Engineer: A glutamate on one helix of the target, a DUF433 domain-containing protein, is held by both chains of our starting antibody Fv.
The target sequence is MFERIEIDTKKLGGKPVIKGTRIPIHLILEMLAEGMSIEDILGEYPELEEADVREAVRYASYLLSREELHEVPA
The starting design is VH: EVQLQESGPSLVKPSQTLSLTCSVTGDSVTSNAWNWIRKFPGNKLEYMGYIYSSGYTNYNPSLKSRISITRDTSKNQYYLQLNSVTTEDTATYYCARSGRGISMAYWGQGTTLTVSS VL: DVLMTQTPLSLPVSLGDQASISCRSSQSLDDSDELGRLEWYLQKPGQSPKLLIYKISNRFSGVPDRFSGSGSGTDFTLKISRVEAEDLGVYYCFQKSLRSATFGAGTKLELK

Structure prediction before any mutation:
């Protein structure tokens, strides 16, 4: 259950975003992967809260827990 | 009242390393993001890169092989290093602090650096 | 890799004129993979650049209300309702996203 996340076909091609923003979940994950702290992310996107960043991670974890692994071609 | 002041040499020879210091008062270099920008002759501005409060850095891809931005929290300073300079690196260099959702809210006075034989 | 195209490059005015400066980005700042922000800076002669407008339309502290910003997508405008002598200088638009941070080439606002 992801109360902070919405999917709207009129926003960003239907990619999941933080509710009330245009910030897609995948960009939050990319910022974390680049090494940005939560404080850095909130400074760049002050419309976000710490809970939004944490829920983005939980959402990705949820999606991966439901996915089948596929072999990646070499 | 955050204040930033650039310092360093005004002349560097080609192939050497450019090193500049930004001294910060009124805020900590461990808060906000800290940027370097340069202005070429002819008034073209170039964003060079920044260092976040966490210490994570991000660089303009055109400079990525030559640039380093570091900081010293005990001196409340951050630094620009640019390797293998050419005359095309002659510019006025600025340091600047971010704000909330703002890239460069407060600027230093700038320091002019010439690359010449 | 986002190019910011400013027009005009030189804008001669008389004091009291309205002035308008255009900035066009090579890709939408609302794009799902980039979500850039748009800012305007002024560099007066002999001074450092100073922030005027952030997030397209917000005036920074101390910026007179004769400055206004607008736009969306790829097209952005800075307007000065009544130009004063202190407004002369070079205006730059700037975009920043996760992967790109670029200035426009500048617009020199100068007396006729």
């Amino acid at each position: 259950m992801f109360e902070r996340i919405e999917i709207d076909t009129k926003k960003l091609g239907g990619k999941p975003v933080i509710k009330g923003t245009r910030i897609p979940i995948h960009l939050i994950l990319e910022m974390l992967a680049e090494g940005m702290s939560i404080e850095d992310i909130l400074g760049e996107y002050p419309e976000l809260e710490e809970a939004d960043v944490r829920e983005a991670v939980r959402y990705a974890s949820y999606l991966l827990s439901r996915e089948e692994l596929h072999e990646v071609p070499a | 009242e955050v204040q930033l002041q650039e310092s360093g040499p005004s002349l560097v020879k080609p192939s050497q390393t450019l090193s500049l210091t930004c001294s910060v008062t009124g805020d900590s270099v461990t808060s906000n993001a800290w940027n370097w920008i340069r202005k070429f002759p002819g008034n073209k501005l170039e964003y060079m890169g920044y260092i976040y409060s966490s210490g994570y850095t991000n660089y303009n891809p055109s400079l990525k092989s030559r640039i380093s931005i570091t900081r010293d929290t005990s001196k409340n300073q951050y630094y620009l290093q640019l390797n293998s300079v050419t005359t095309e690196d002659t510019a006025t260099y600025y340091c600047a602090r971010s704000g909330r959702g703002i890239s460069m809210a407060y600027w230093g006075q700038g320091t002019t650096l010439t690359v010449s034989s | 890799d986002v190019l910011m195209t400013q027009t005009p490059l030189s804008l001669p005015v008389s004091l009291g004129d309205q002035a308008s400066i255009s900035c066009r980005s090579s890709q939408s700042l609302d794009d799902s993979d980039e979500l850039g922000r748009l800012e305007w800076y002024l560099q007066k002669p002999g001074q450092s650049p100073k922030l005027l407008i952030y997030k397209i339309s917000n005036r920074f502290s101390g910026v007179p209300d004769r400055f206004s910003g607008s736009g969306s997508g790829t097209d952005f405008t800075l307007k000065i309702s009544r130009v004063e002598a202190e407004d002369l200088g070079v205006y730059y638009c700037f975009q920043k996203s996760l992967r790109s941070a670029t200035f426009g080439a500048g617009t020199k606002l100068e007396l006729k």

Analyst: That is target Glu44, numbering sequentially along each chain. It forms salt bridges with light-chain Arg37 and Lys96 and a hydrogen bond with heavy-chain Tyr52. The structures, and every verdict on whether binding rises, falls or holds, come from computation rather than measurement.

Engineer: What happens on changing light-chain aspartate 33 to glutamine?

Analyst: It is predicted to be tolerated. In CDR-L1, the aspartate makes a salt bridge with target Lys15 and a hydrogen bond with target His26, whereas the neutral glutamine only grazes that area. Light-chain Asp30 gains a salt bridge with target Arg22, which may compensate. The starting design remains the current lead.

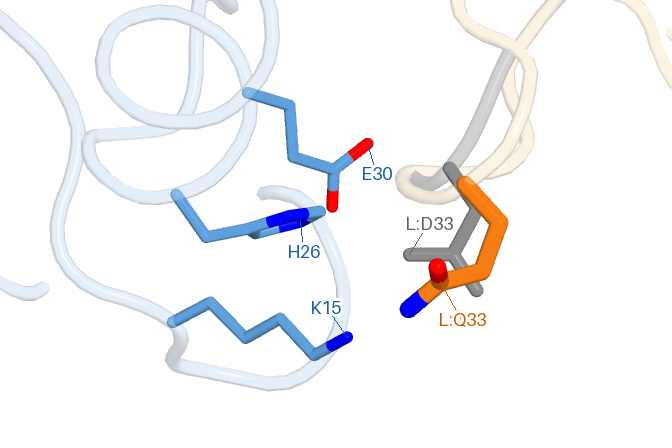
Light-chain aspartate 33 to glutamine beside target Lys15, His26 and Glu30, with the old side chain gray, the new one orange and target residues blue. Here and below, any dashes link polar atoms that lie close in one sampled model; the text counts only contacts that most of the models share.

Engineer: And heavy-chain glycine 101 to asparagine?

Analyst: The modelled interaction gets much weaker. This CDR-H3 glycine hydrogen-bonds to target Gly43, backbone to backbone. The variant has no reliable docked position, so the cause is uncertain, but such a close approach may leave no room for a side chain. The glycine stays.

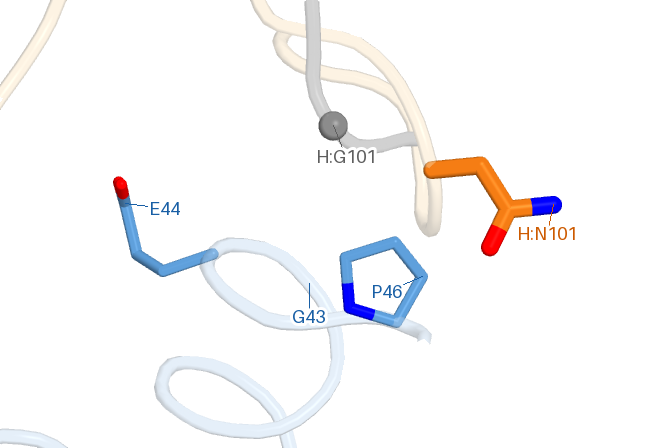
Heavy-chain glycine 101 to asparagine, with target Gly43, Glu44 and Pro46.

Engineer: How about heavy-chain serine 98 to asparagine?

Analyst: That is predicted to be advantageous, and the variant becomes the current lead. The CDR-H3 serine has no consistent target contact, and asparagine merely brushes target Glu44. Elsewhere, heavy-chain Ser54 gains hydrogen bonds to target Gly35 and Asp40, and light-chain Leu98 settles against target Glu30, while heavy-chain Tyr56 loses its bond to the target Glu34 backbone. The benefit may therefore be indirect, through how the loops sit.

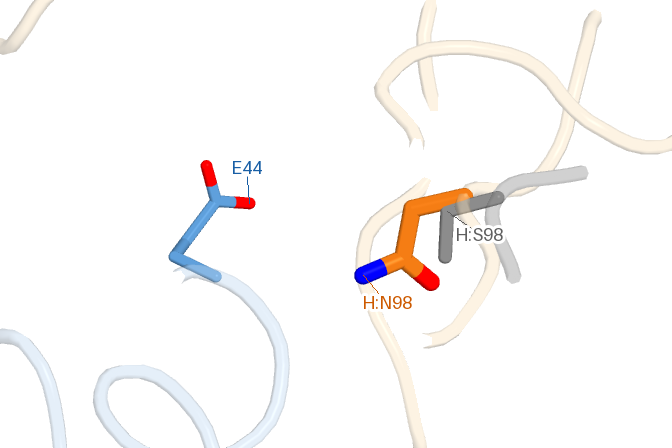
Heavy-chain serine 98 to asparagine, with target Glu44.

Engineer: Suppose we pair heavy-chain tyrosine 52 to serine with light-chain serine 32 to tyrosine?

Analyst: Predicted binding is about the same. In CDR-H2, the smaller serine gives up the ring's contact with target Met36 but hydrogen-bonds to target Asp40. In CDR-L1, where serine hardly reaches target Leu12, tyrosine rests against Leu12, Val17 and Pro24. Several hydrogen bonds disappear, including heavy-chain Gly101's to target Gly43. Gains and losses may cancel, and neither change is kept.

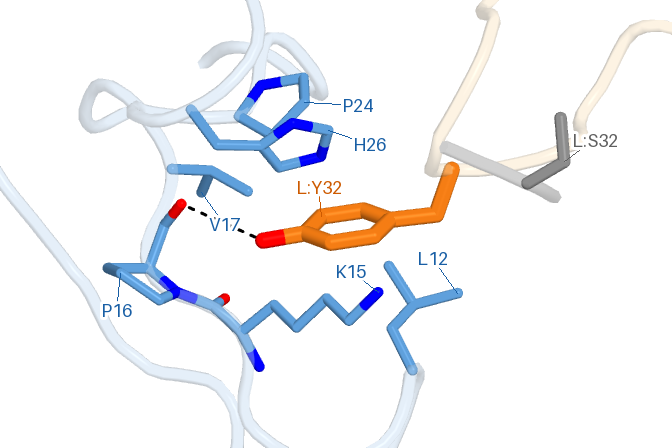
Light-chain serine 32 to tyrosine, with target Leu12, Lys15, Val17, Pro24 and His26.

Engineer: What does light-chain leucine 35 to tyrosine do?

Analyst: The modelled interaction holds level. The CDR-L1 leucine lies against target Arg22, Ile23 and Leu27. Tyrosine keeps those contacts, reaches target Tyr45 and hydrogen-bonds to target Glu47. There seems to be room for a ring, but the added contacts bring no clear benefit, so leucine stays.

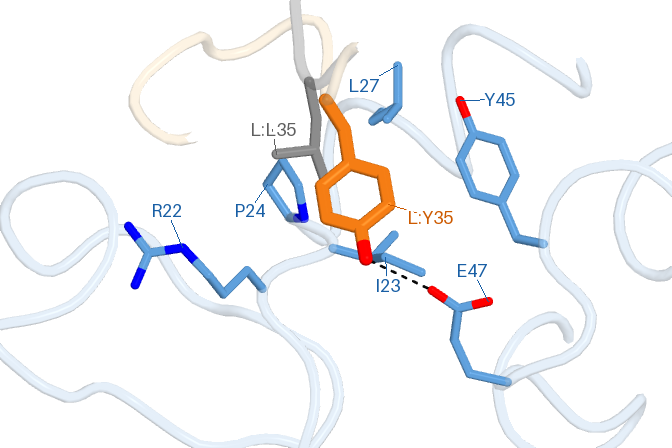
Light-chain leucine 35 to tyrosine, with target Arg22, Ile23, Leu27, Tyr45 and Glu47.

Engineer: What about heavy-chain glycine 99 to histidine together with light-chain serine 32 to tyrosine?

Analyst: The combination is predicted to be damaging and is dropped. The CDR-H3 glycine skims target Gly43, while histidine finds no lasting partner. The light-chain tyrosine now leans on target Lys11 and Leu12, and heavy-chain Ser54 loses hydrogen bonds to target Gly35 and Asp40. Histidine may disturb its loop, but its effect is not isolated.

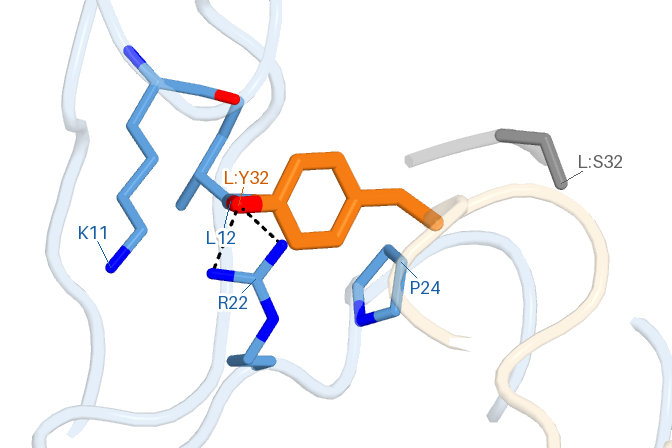
Light-chain serine 32 to tyrosine, with target Lys11, Leu12, Arg22 and Pro24.

Engineer: And light-chain lysine 55 to arginine?

Analyst: The predictions show it as tolerated. Both side chains form a salt bridge from CDR-L2 to target Glu47, and arginine adds a hydrogen bond to the target Glu44 backbone. Either positive residue seems to serve, and the current lead keeps lysine.

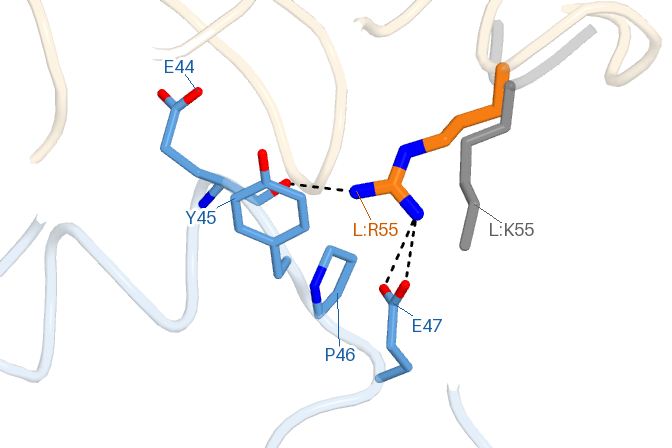
Light-chain lysine 55 to arginine, with target Glu44, Tyr45, Pro46 and Glu47.

Engineer: How does heavy-chain serine 54 to aspartate fare?

Analyst: It is predicted to be severely damaging. The CDR-H2 serine hydrogen-bonds to the target Gly35 backbone and, through its own backbone, to target Asp40. Aspartate loses those bonds and puts a negative charge beside Asp40. Repulsion is the likely cause, and serine is retained.

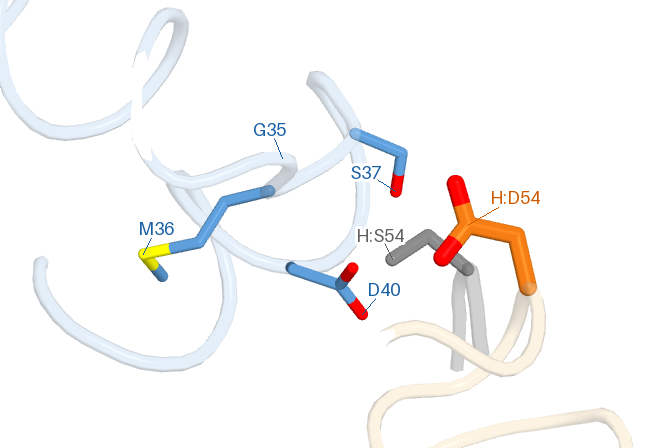
Heavy-chain serine 54 to aspartate, with target Gly35, Met36, Ser37 and Asp40.

Engineer: What comes of light-chain aspartate 33 to tyrosine?

Analyst: The modelled interaction gets weaker, so aspartate stays. Tyrosine still lies against target His26 but cannot form the salt bridge to target Lys15, and heavy-chain Ser54 loses its backbone bond to target Asp40. Glutamine also gave up that salt bridge and was tolerated in the starting design, so charge alone is an unlikely explanation. The ring may fit poorly.

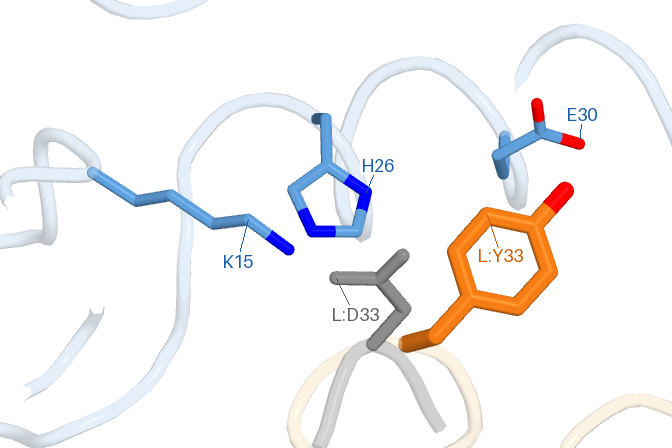
Light-chain aspartate 33 to tyrosine, with target Lys15, His26 and Glu30.

Engineer: Take light-chain aspartate 33 to asparagine with light-chain lysine 96 to aspartate.

Analyst: Predicted binding falls sharply, and both are discarded. No dependable complex emerges, so the new contacts are unknown. Asparagine removes the charge that pairs with target Lys15, while the CDR-L3 change turns a salt-bridge partner of target Glu44 into a like charge. That reversal is the chemically harsher change, though the blame cannot be apportioned.

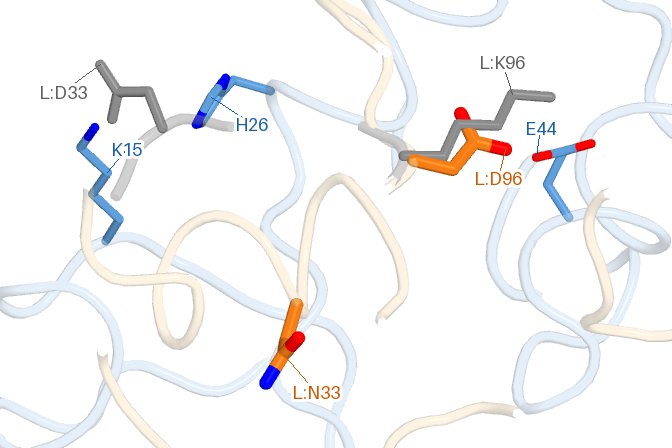
Light-chain aspartate 33 to asparagine and lysine 96 to aspartate, overlaid on the earlier design's pose with target Lys15, His26 and Glu44.

Engineer: And light-chain serine 32 to tyrosine with light-chain glutamate 34 to aspartate?

Analyst: The modelled interaction gets stronger, making this variant the current lead. Where serine scarcely meets target Leu12, tyrosine lies against Leu12, Lys15, Pro24 and His26, with a backbone hydrogen bond to His26. Neither acid at light-chain position 34 holds a target contact. Light-chain Asp30 gains a salt bridge with target Arg22, while light-chain Asp33 loses its own with Lys15. The shorter acid may help CDR-L1 seat the ring, but tyrosine's other pairings brought no gain, so the credit belongs to the pair.

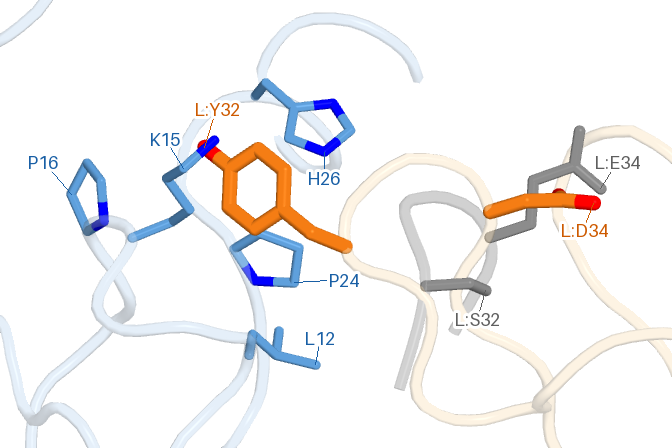
Light-chain serine 32 to tyrosine and glutamate 34 to aspartate, with target Leu12, Lys15, Pro16, Pro24 and His26.

Engineer: What about heavy-chain asparagine 98 to tyrosine plus heavy-chain arginine 100 to leucine?

Analyst: Together they are predicted to be highly damaging, and neither is kept. Tyrosine, like asparagine, only grazes target Glu44, and leucine loses the arginine's contact with target Pro46. Despite some new bonds elsewhere, heavy-chain Ser53 and Ser54 lose their backbone bonds to target Asp40, and light-chain Leu35 leaves target Leu27. Altering CDR-H3 may shift the whole fit, and losing a positive charge near an acidic surface could contribute.

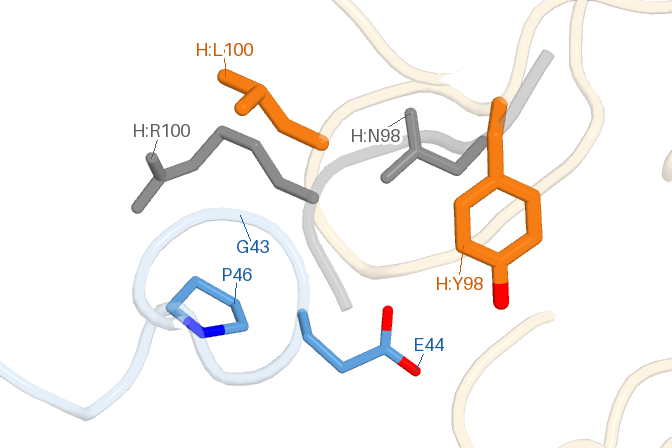
Heavy-chain arginine 100 to leucine and asparagine 98 to tyrosine, with target Gly43, Glu44 and Pro46.

Engineer: How about light-chain arginine 99 to leucine?

Analyst: The modelled interaction weakens. The CDR-L3 arginine forms a salt bridge with target Glu30, whereas leucine makes no stable contact. A short, nonpolar side chain offers little to a carboxylate, which probably explains the loss. Arginine remains.

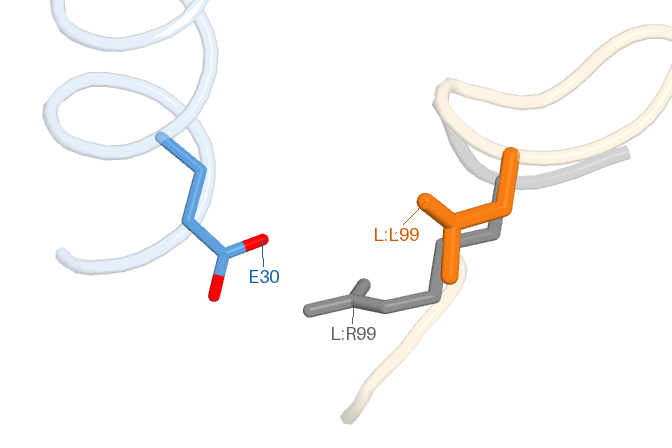
Light-chain arginine 99 to leucine, with target Glu30.

Engineer: And light-chain aspartate 30 to phenylalanine alongside light-chain leucine 98 to tyrosine?

Analyst: Binding is expected to be far weaker, so the current lead stands. Phenylalanine trades the salt bridge with target Arg22 for a glancing contact. In CDR-L3, tyrosine keeps leucine's contacts with target Leu27, Glu30 and Glu34 but loses Met31. Either the missing charge pair or a poorer hydrophobic fit could be responsible.

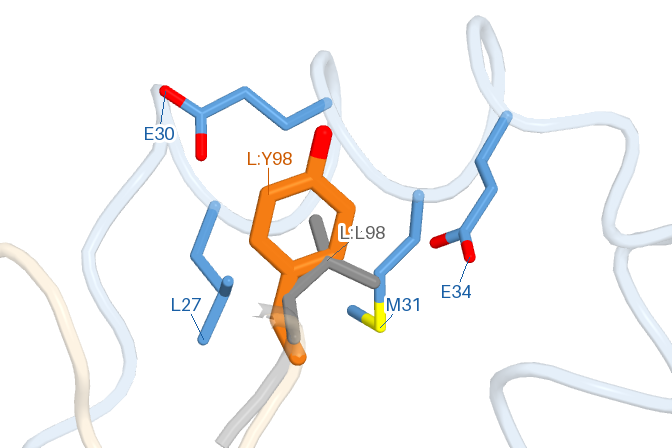
Light-chain leucine 98 to tyrosine, with target Leu27, Glu30, Met31 and Glu34.

Engineer: What does light-chain aspartate 33 to serine give?

Analyst: This is predicted to be damaging and is not adopted. Both residues only brush target His26, but neighbouring light-chain Tyr32 loses contact with target Pro24 and His26 and meets Gly13 instead. In this design, the aspartate may matter by positioning the loop.

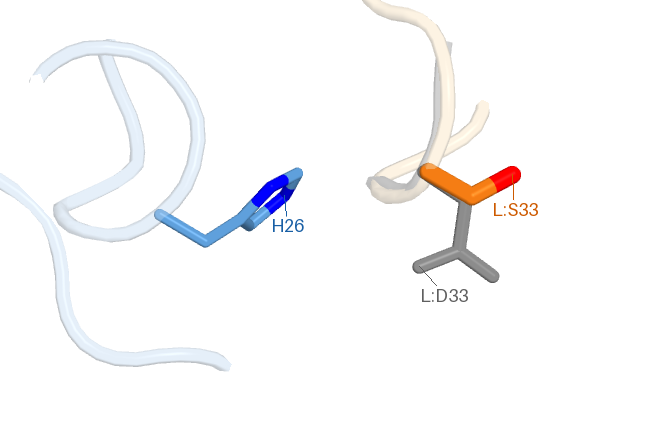
Light-chain aspartate 33 to serine, with target His26.

Engineer: Which design comes out best overall?

Analyst: The one carrying heavy-chain serine 98 to asparagine, light-chain serine 32 to tyrosine and light-chain glutamate 34 to aspartate. Its predicted binding is much stronger than the starting design's, with moderate confidence in the modelled interface.
Its sequence is VH: EVQLQESGPSLVKPSQTLSLTCSVTGDSVTSNAWNWIRKFPGNKLEYMGYIYSSGYTNYNPSLKSRISITRDTSKNQYYLQLNSVTTEDTATYYCARNGRGISMAYWGQGTTLTVSS VL: DVLMTQTPLSLPVSLGDQASISCRSSQSLDDYDDLGRLEWYLQKPGQSPKLLIYKISNRFSGVPDRFSGSGSGTDFTLKISRVEAEDLGVYYCFQKSLRSATFGAGTKLELK

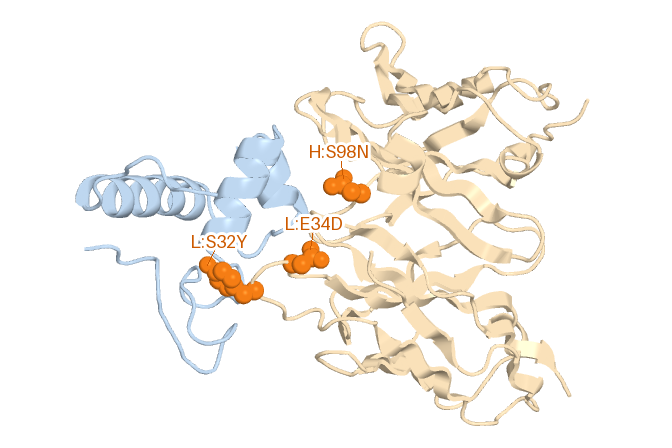
The final complex, with the target pale blue, the binder pale orange and side chains that differ from the start as orange spheres.

Engineer: So what does this target want from a binder?

Analyst: The predictions favor complementary charges: positive side chains at light-chain 37 and 96 for target Glu44, at light-chain 99 for Glu30 and at light-chain 55 for Glu47, with light-chain Asp30 facing Arg22. They favor small, neutral hydrogen-bonding residues at heavy-chain 53 and 54 beside target Asp40, and glycine at heavy-chain 101 against the Gly43 backbone.

For packing, they favor light-chain Tyr32, accompanied by Asp34, over target Leu12, Pro24 and His26. Light-chain Leu98 covers target Leu27 and Met31, light-chain 35 takes leucine or tyrosine, and heavy-chain Arg100 meets target Pro46. Heavy-chain Asn98 and light-chain Asp33 seem to help indirectly.

The predictions argue against acids facing the target's acidic residues, nonpolar replacements for salt-bridge partners, added bulk at the CDR-H3 glycines, and tyrosine or serine at light-chain 33.